# Side-chain substitutions in a minibinder against cytidine deaminase

Target, a gammaproteobacterial cytidine deaminase: MIISKPQPPMIELAYEMVQHAYAPYSGYRVGACVETEDGCLFGGCNVENLAFGSTMCAERNAIAAMIAAGKRTIRSMALVGSGDQLCFPCGACRQVMREFARPNVPIYLLDINKGHVQTAILDWLLPMPLEGFQKQKEQLTRTK

Starting minibinder: QSKEEVRRDAKEMSRIILERELSFDEAQELMYEYVAKYDPNDPNYEEFANYLALQAFKALEENEERR

Predicted complex (target, then binder):
């Protein structure tokens, strides 16, 4: 097993993204940085909307930037929130990450106040039911 | 289910990972066993599961650093 740590430019970009976040409704700013398998970095920050369902999360904005640049594979991600607690990716963002990442991809949770980094493993966070996905896929093939 | 319960579970899980020098896959399996104790319909379920996952990997990192 390889124990990895975030590269300093990755940390810097995630913190920069927090500063650019558009969060007038909650005041909670989030910054993210995606590292591609070939070492490119793409930042993203949350963009809130008064219609909460139209809010764009930092992680997905970073992934969108990665895809727009022609890269498809996430090697790691850094994530930082402006609050007192570590910012974990929500289930929807984890699903989007899983589309472009191996199950064991590290997510570096940066503590904006304490300067600490904790590493989460994508598939260790709220385990996604592979059985549910396979059942859904099997049901679709049956109805053909 | 409470914060005290999940902290106690995380301590015990971490102790097992460290003392038995579990591999990545073994630690992941143990972490899932602890997460399975918690009710997915509990409003705190995600927080508790994520906390357990963080503590399991932290213990695994500590084992790797000792080597």
């Amino acid at each position: 097993m390889i124990i990895s740590k975030p590269q300093p430019p990755m940390i810097e970009l995630a913190y920069e993204m927090v500063q650019h976040a558009y969060a007038p409704y909650s005041g909670y700013r989030v910054g993210a940085c995606v590292e591609t398998e070939d070492g490119c970095l793409f930042g993203g920050c949350n963009v809130e909307n008064l219609a909460f369902g139209s809010t764009m999360c930092a992680e997905r904005n970073a992934i969108a930037a990665m895809i727009a640049a022609g890269k498809r594979t996430i090697r790691s991600m850094a994530l930082v929130g402006s609050g007192d607690q570590l910012c974990f990716p929500c289930g929807a963002c984890r699903q989007v990450m899983r589309e472009f990442a191996r199950p064991n991809v590290p997510i570096y949770l940066l503590d904006i106040n304490k300067g600490h980094v904790q590493t989460a493993i994508l598939d260790w966070l709220l385990p996604m039911p592979l059985e549910g996905f396979q059942k859904q896929k099997e049901q679709l093939t049956r109805t053909k | 289910q409470s914060k005290e319960e999940v902290r106690r579970d995380a301590k015990e899980m971490s102790r097992i990972i460290l003392e038995r020098e579990l591999s990545f896959d073994e630690a992941q399996e143990l972490m899932y066993e602890y997460v399975a104790k918690y009710d997915p319909n509990d409003p705190n379920y995600e927080e508790f599961a994520n906390y357990l996952a963080l503590q399991a990997f932290k213990a695994l990192e500590e084992n790797e650093e000792r080597r």

The site centered on the target's helical residues D123 and W124, flanked by a strand (Q118 to I121), loop residues F88, L125 and L126, and the N-terminal segment. Binder helix 2 brought F24, Q28 and M31 against W124, while helix 3 ran from the target's L126 to its I3.

Nothing was measured: every structure and outcome here came from computational prediction. Each step altered the template, meaning the best binder found up to that point.

## Step 1: Q28→K

Q28→K outperformed the starting design in silico and became the template. Like glutamine, lysine lay against the target's W124, although binder A56 lost contact with that ring. A positive charge near the target's D123 may have helped, but no salt bridge appeared in this model.

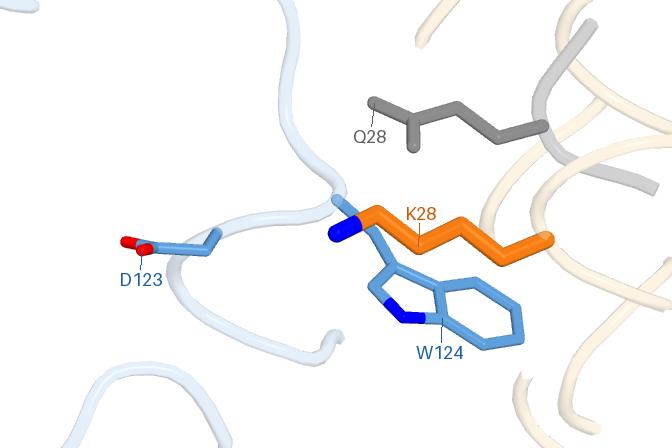
Q28→K beside target D123 and W124, with the old side chain gray, the new one orange and target residues blue. These views use one predicted model apiece and draw its polar contacts as dashes; a bond that most other predictions lack is treated as absent in the text.

## Step 2: F24→E and E46→D

This pair was predicted to destabilize the complex greatly, and was discarded. Binder F24 had packed against target M1, N104, I121 and W124, while E46 had only grazed L126 and L140. The variant could not be placed reliably. Putting a charge on a largely nonpolar patch was a plausible cause, though the shortened acid at 46 could also have contributed.

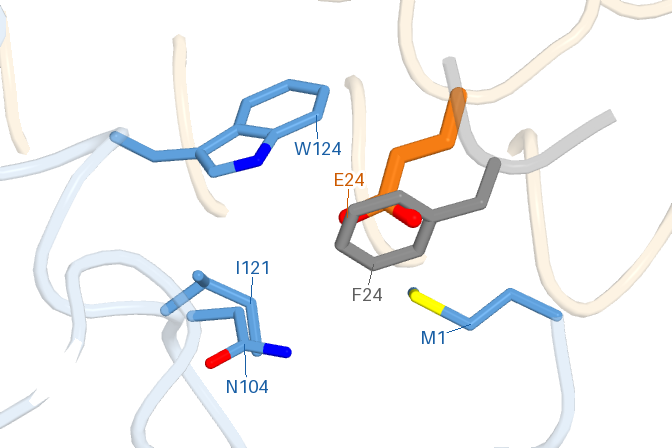
F24→E with target M1, N104, I121 and W124.

## Step 3: N41→Y and A53→F

With N41→Y and A53→F, the binder underperformed severely in silico, leaving the template unchanged. No dependable binding geometry emerged. Binder N41 lay in a loop without lasting target contact, whereas A53 sat directly against the target's W124. A phenyl ring probably did not fit there, but its effect was not separated from the loop substitution.

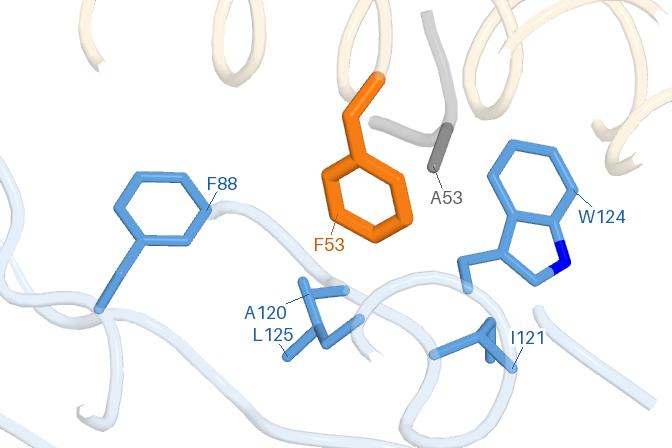
A53→F among target F88, A120, I121, W124 and L125.

## Step 4: L54→V and F57→V

The two valines were predicted to stabilize the complex and were carried forward. In helix 3, V54 kept the target's F88 and Q118 but gave up L109 and A120. V57 kept T119 and W124 while releasing M1, I3 and I121.

Farther along the binder, L60 now met target I3, E61 hydrogen-bonded to T119, and E64 exchanged packing on I3 for a hydrogen bond to its backbone. Smaller side chains may have let the helix settle better against the strand.

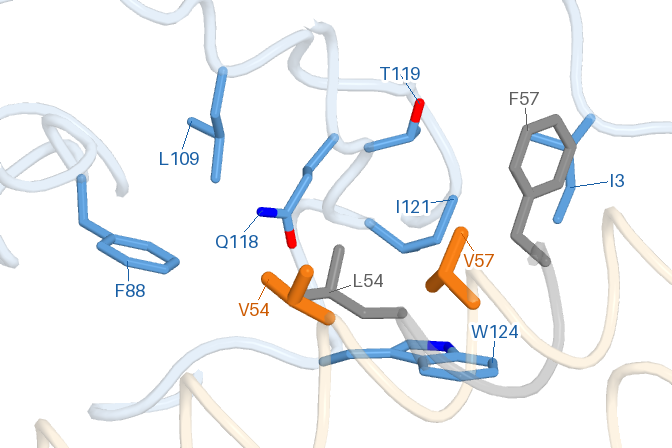
L54→V and F57→V with target I3, F88, L109, Q118, T119, I121 and W124.

## Step 5: E29→A and Y32→R

The design carrying E29→A and Y32→R outperformed the template in silico and replaced it. Binder position 29 made no persistent contact in either form. R32 preserved the tyrosine's hydrogen bond to the backbone of target D123 but lost its packing on M128. Binder K28 now formed a salt bridge with D123, and V54 reached target A120. Removing an acid and adding a base made helix 2 more positive, which plausibly suited the aspartate.

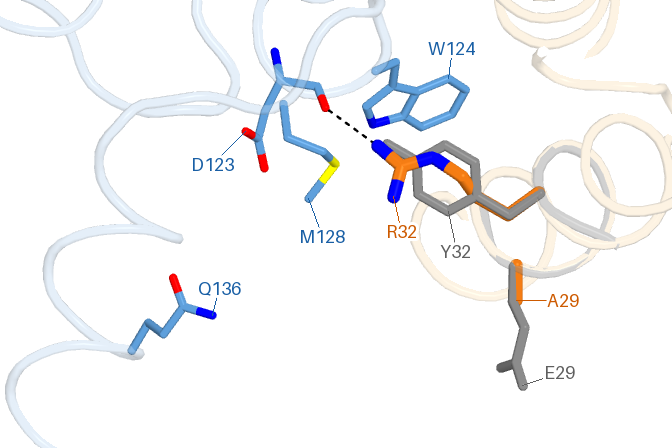
Y32→R and E29→A with target D123, W124, M128 and Q136.

## Step 6: A27→P and R32→A

Together these substitutions were predicted to destabilize the complex, so neither was kept. Proline pressed on the target's W124, which A27 had only brushed, but A32 could not hydrogen-bond to D123. Binder F24 also came away from target N104, I121 and W124. Proline lacks a backbone amide hydrogen and may have distorted helix 2, offsetting new packing by binder K28 and V57.

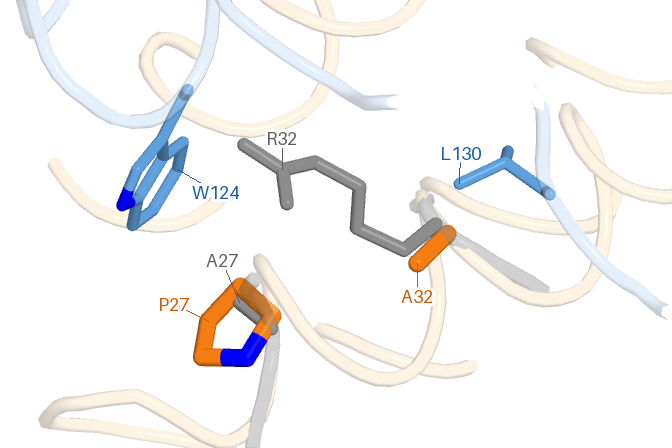
R32→A and A27→P with target W124 and L130, the old binder superimposed on the new pose.

## Step 7: A53→S and E61→D

This variant underperformed in silico and was set aside. Serine made only glancing contact with target W124 and L125, where alanine had packed on W124, and binder N50 lost its hold on L125 and the L126 backbone. Binder E61 had formed a salt bridge with target K5 and a hydrogen bond to T119. Aspartate, one methylene shorter, kept only the packing on I3, suggesting that reach mattered as well as charge.

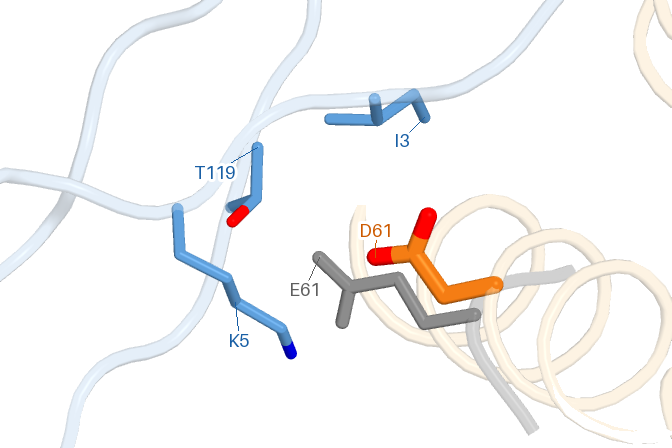
E61→D with target I3, K5 and T119.

## Step 8: K28→Q and A53→I

A less stable complex was predicted for K28→Q with A53→I, and the template stood. Glutamine stayed on the target's W124 but forfeited the D123 salt bridge. Isoleucine touched both W124 and L125, yet binder Y45 and A49 left target L126, and N50 left L125. The branched side chain may have wedged helix 3 away, although step 1 had already favored lysine over glutamine at 28.

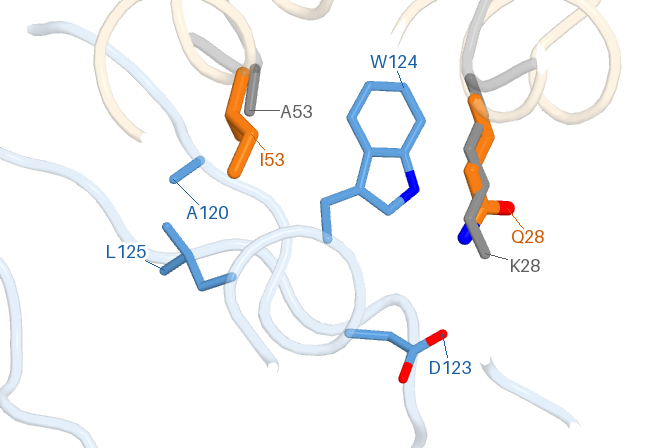
A53→I and K28→Q with target A120, D123, W124 and L125.

## Step 9: Y45→F and V57→I

These conservative substitutions underperformed in silico and were dropped. Phenylalanine packed on the target's L126 as tyrosine had. Isoleucine added target I3 and I121 to the valine's contacts, while binder L60 lost W124. Extra bulk at 57 may have displaced that neighbor, though a cost from the missing hydroxyl at 45 could not be excluded.

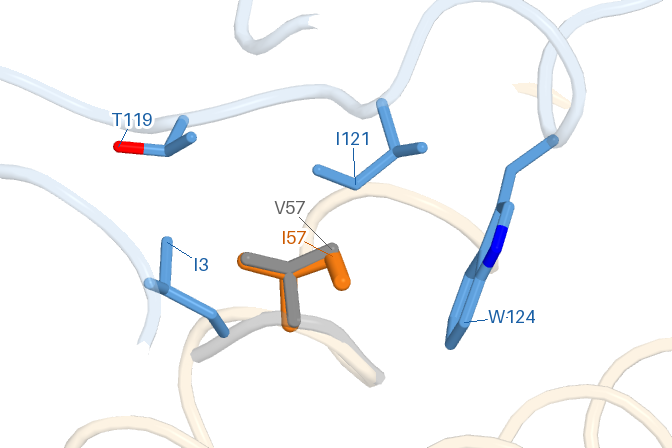
V57→I with target I3, T119, I121 and W124.

## Step 10: F24→S and V57→N

Strong destabilization was predicted for this pair, which was rejected. Serine abandoned the target patch of N104, I121 and W124. Asparagine hydrogen-bonded to W124 and touched I121, but left T119. The binder shifted, losing the bond from R32 to target D123 and the packing of Y45 on target L126. A new hydrogen bond apparently could not compensate for the lost nonpolar surface.

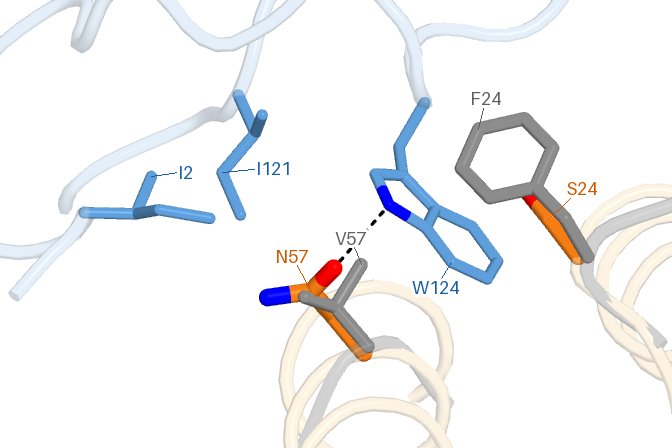
V57→N and F24→S with target I2, I121 and W124, the old binder overlaid on the new pose.

## Step 11: F24→Q and N50→Y

In silico, F24→Q with N50→Y underperformed by a wide margin and was not retained. Glutamine traded the phenyl ring's packing for a hydrogen bond to target N104. Tyrosine kept the asparagine's contacts with target F88, L125 and the L126 backbone, and added packing on A120 and L126. However, the binder moved, and its V54 slid from target F88 and Q118 to T119 and I121. Either the lost ring or the added bulk could have driven this shift.

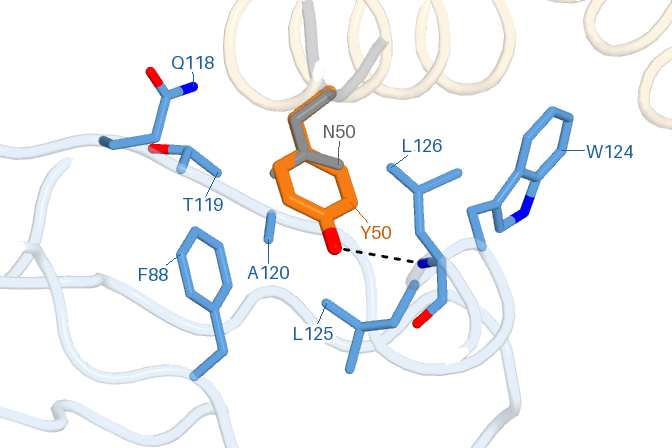
N50→Y with target F88, Q118, T119, A120, W124, L125 and L126, the old binder superimposed on the new pose.

## Step 12: E61→L

E61→L was predicted to destabilize the complex, so glutamate stayed. Leucine still packed on the target's I3 but could form neither the K5 salt bridge nor the T119 hydrogen bond. Aspartate had lost the same interactions, and this single substitution supported the inference that they made glutamate useful here.

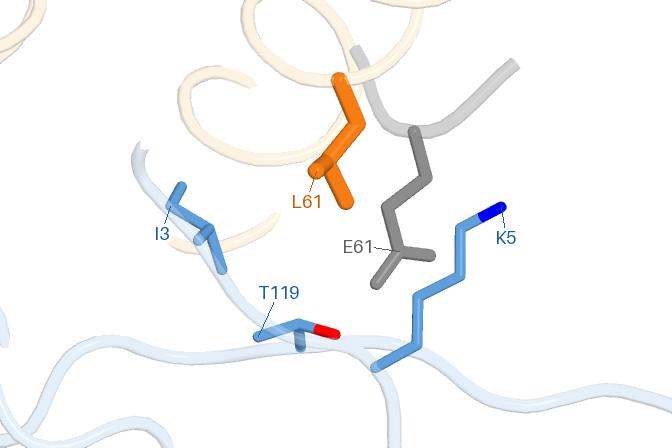
E61→L beside target I3, K5 and T119.

## Step 13: E46→D and V57→M

The binder underperformed markedly in silico with E46→D and V57→M, and both were discarded. Aspartate lost the target's L126 and only skimmed P127. Methionine reached target I3 and I121, as isoleucine had, while binder L60 lost I3 and E64 lost target I2. Crowding at 57 and insufficient reach at 46 were both possible explanations.

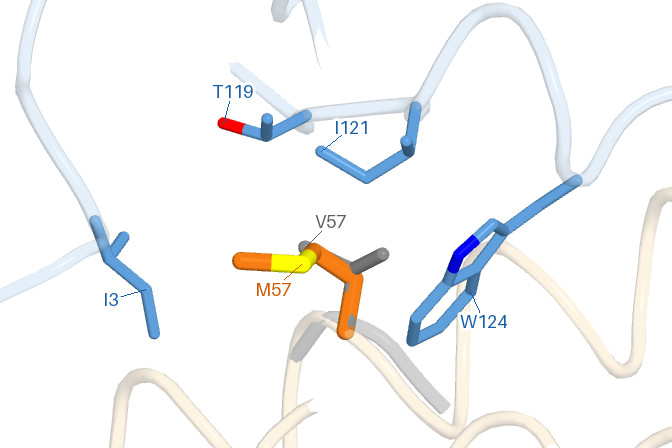
V57→M with target I3, T119, I121 and W124.

## Step 14: E46→L

On its own, E46→L was predicted to destabilize the complex substantially, and was not adopted. The side chain switched from the target's L126 to F88, which hardly explained so large an effect. Binder E46 had paired with target R94 in the starting design, so a well-placed negative charge may have mattered, although the template showed no such bridge.

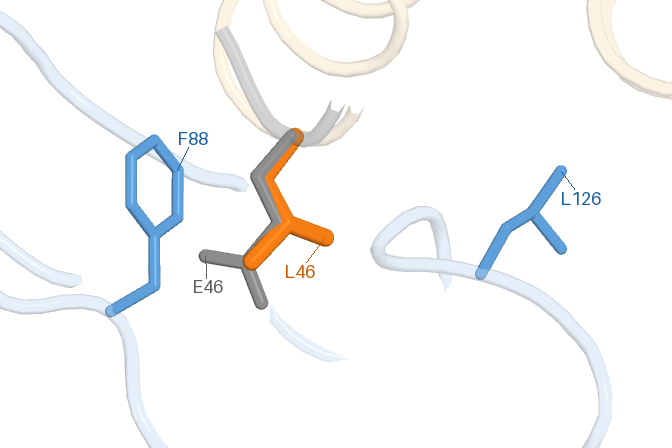
E46→L with target F88 and L126, the old binder overlaid on the new pose.

## Step 15: K28→W

Tryptophan at 28 underperformed badly in silico, and lysine remained. The indole packed on target W124 and Q136, but the D123 salt bridge disappeared, as did the bond from binder R32 to the D123 backbone. Aromatic packing appeared to be a poor exchange for these polar interactions.

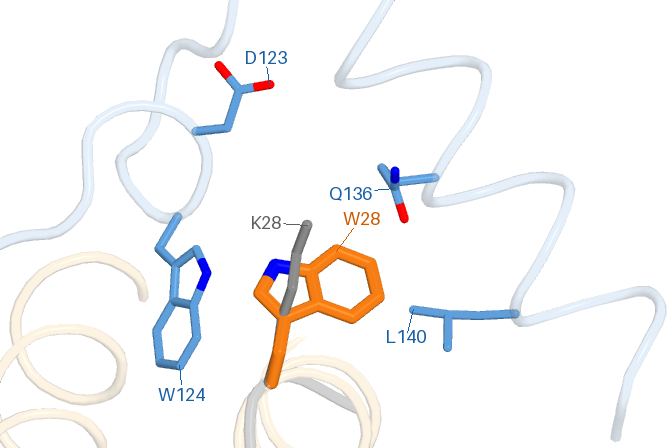
K28→W with target D123, W124, Q136 and L140, the old binder superimposed on the new pose.

## Step 16: R32→Y and E64→V

A large loss of stability was predicted for R32→Y with E64→V, and the template was kept. Tyrosine maintained the hydrogen bond to the target's D123 backbone. Valine lost the glutamate's packing on target I2 and scarcely reached M1, while binder V57 gained target I3. These modest changes left the size of the penalty unexplained, though both substitutions removed a charge.

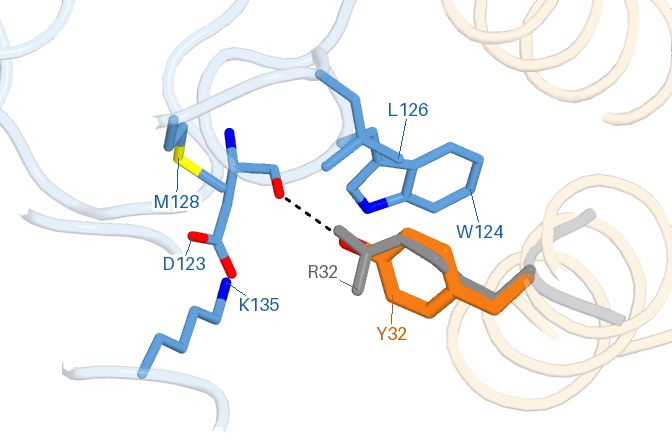
R32→Y with target D123, W124, L126, M128 and K135.

## The resulting design

The best design came from step 5 and carried Q28→K, E29→A, Y32→R, L54→V and F57→V. It far outperformed the starting binder in silico, and its interface was modelled with confidence.

Final sequence: QSKEEVRRDAKEMSRIILERELSFDEAKALMREYVAKYDPNDPNYEEFANYLAVQAVKALEENEERR

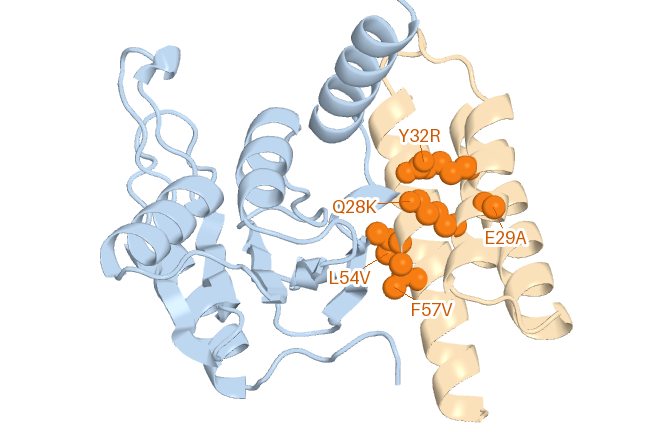
The whole final complex, with the target pale blue, the binder pale orange and side chains that differ from the start as orange spheres.

## What the predictions favored

The predictions favored enclosing the target's W124 with nonpolar binder side chains: phenylalanine at 24, methionine at 31, alanine at 53 and 56, valine at 57 and leucine at 60. Valine at 54 covered target F88, Q118 and A120, while Y45, A49 and N50 lay along the loop bearing target L125 and L126. Support for the residues at 24, 50, 53, 54 and 57 came from paired substitutions, so their individual contributions remained uncertain.

Single substitutions gave clearer evidence for lysine at binder position 28, beside target D123; glutamate at 61, reaching K5 and T119; and glutamate at 46, against L126. Arginine at 32, bonded to the D123 backbone, was favored in combination.

The changes to avoid, on these predictions, were polar residues at 24, proline in helix 2, added bulk at 50, 53 or 57, polar replacements at 53 or 57, shortened or nonpolar residues at 46 and 61, and loss of the positive charge at 28.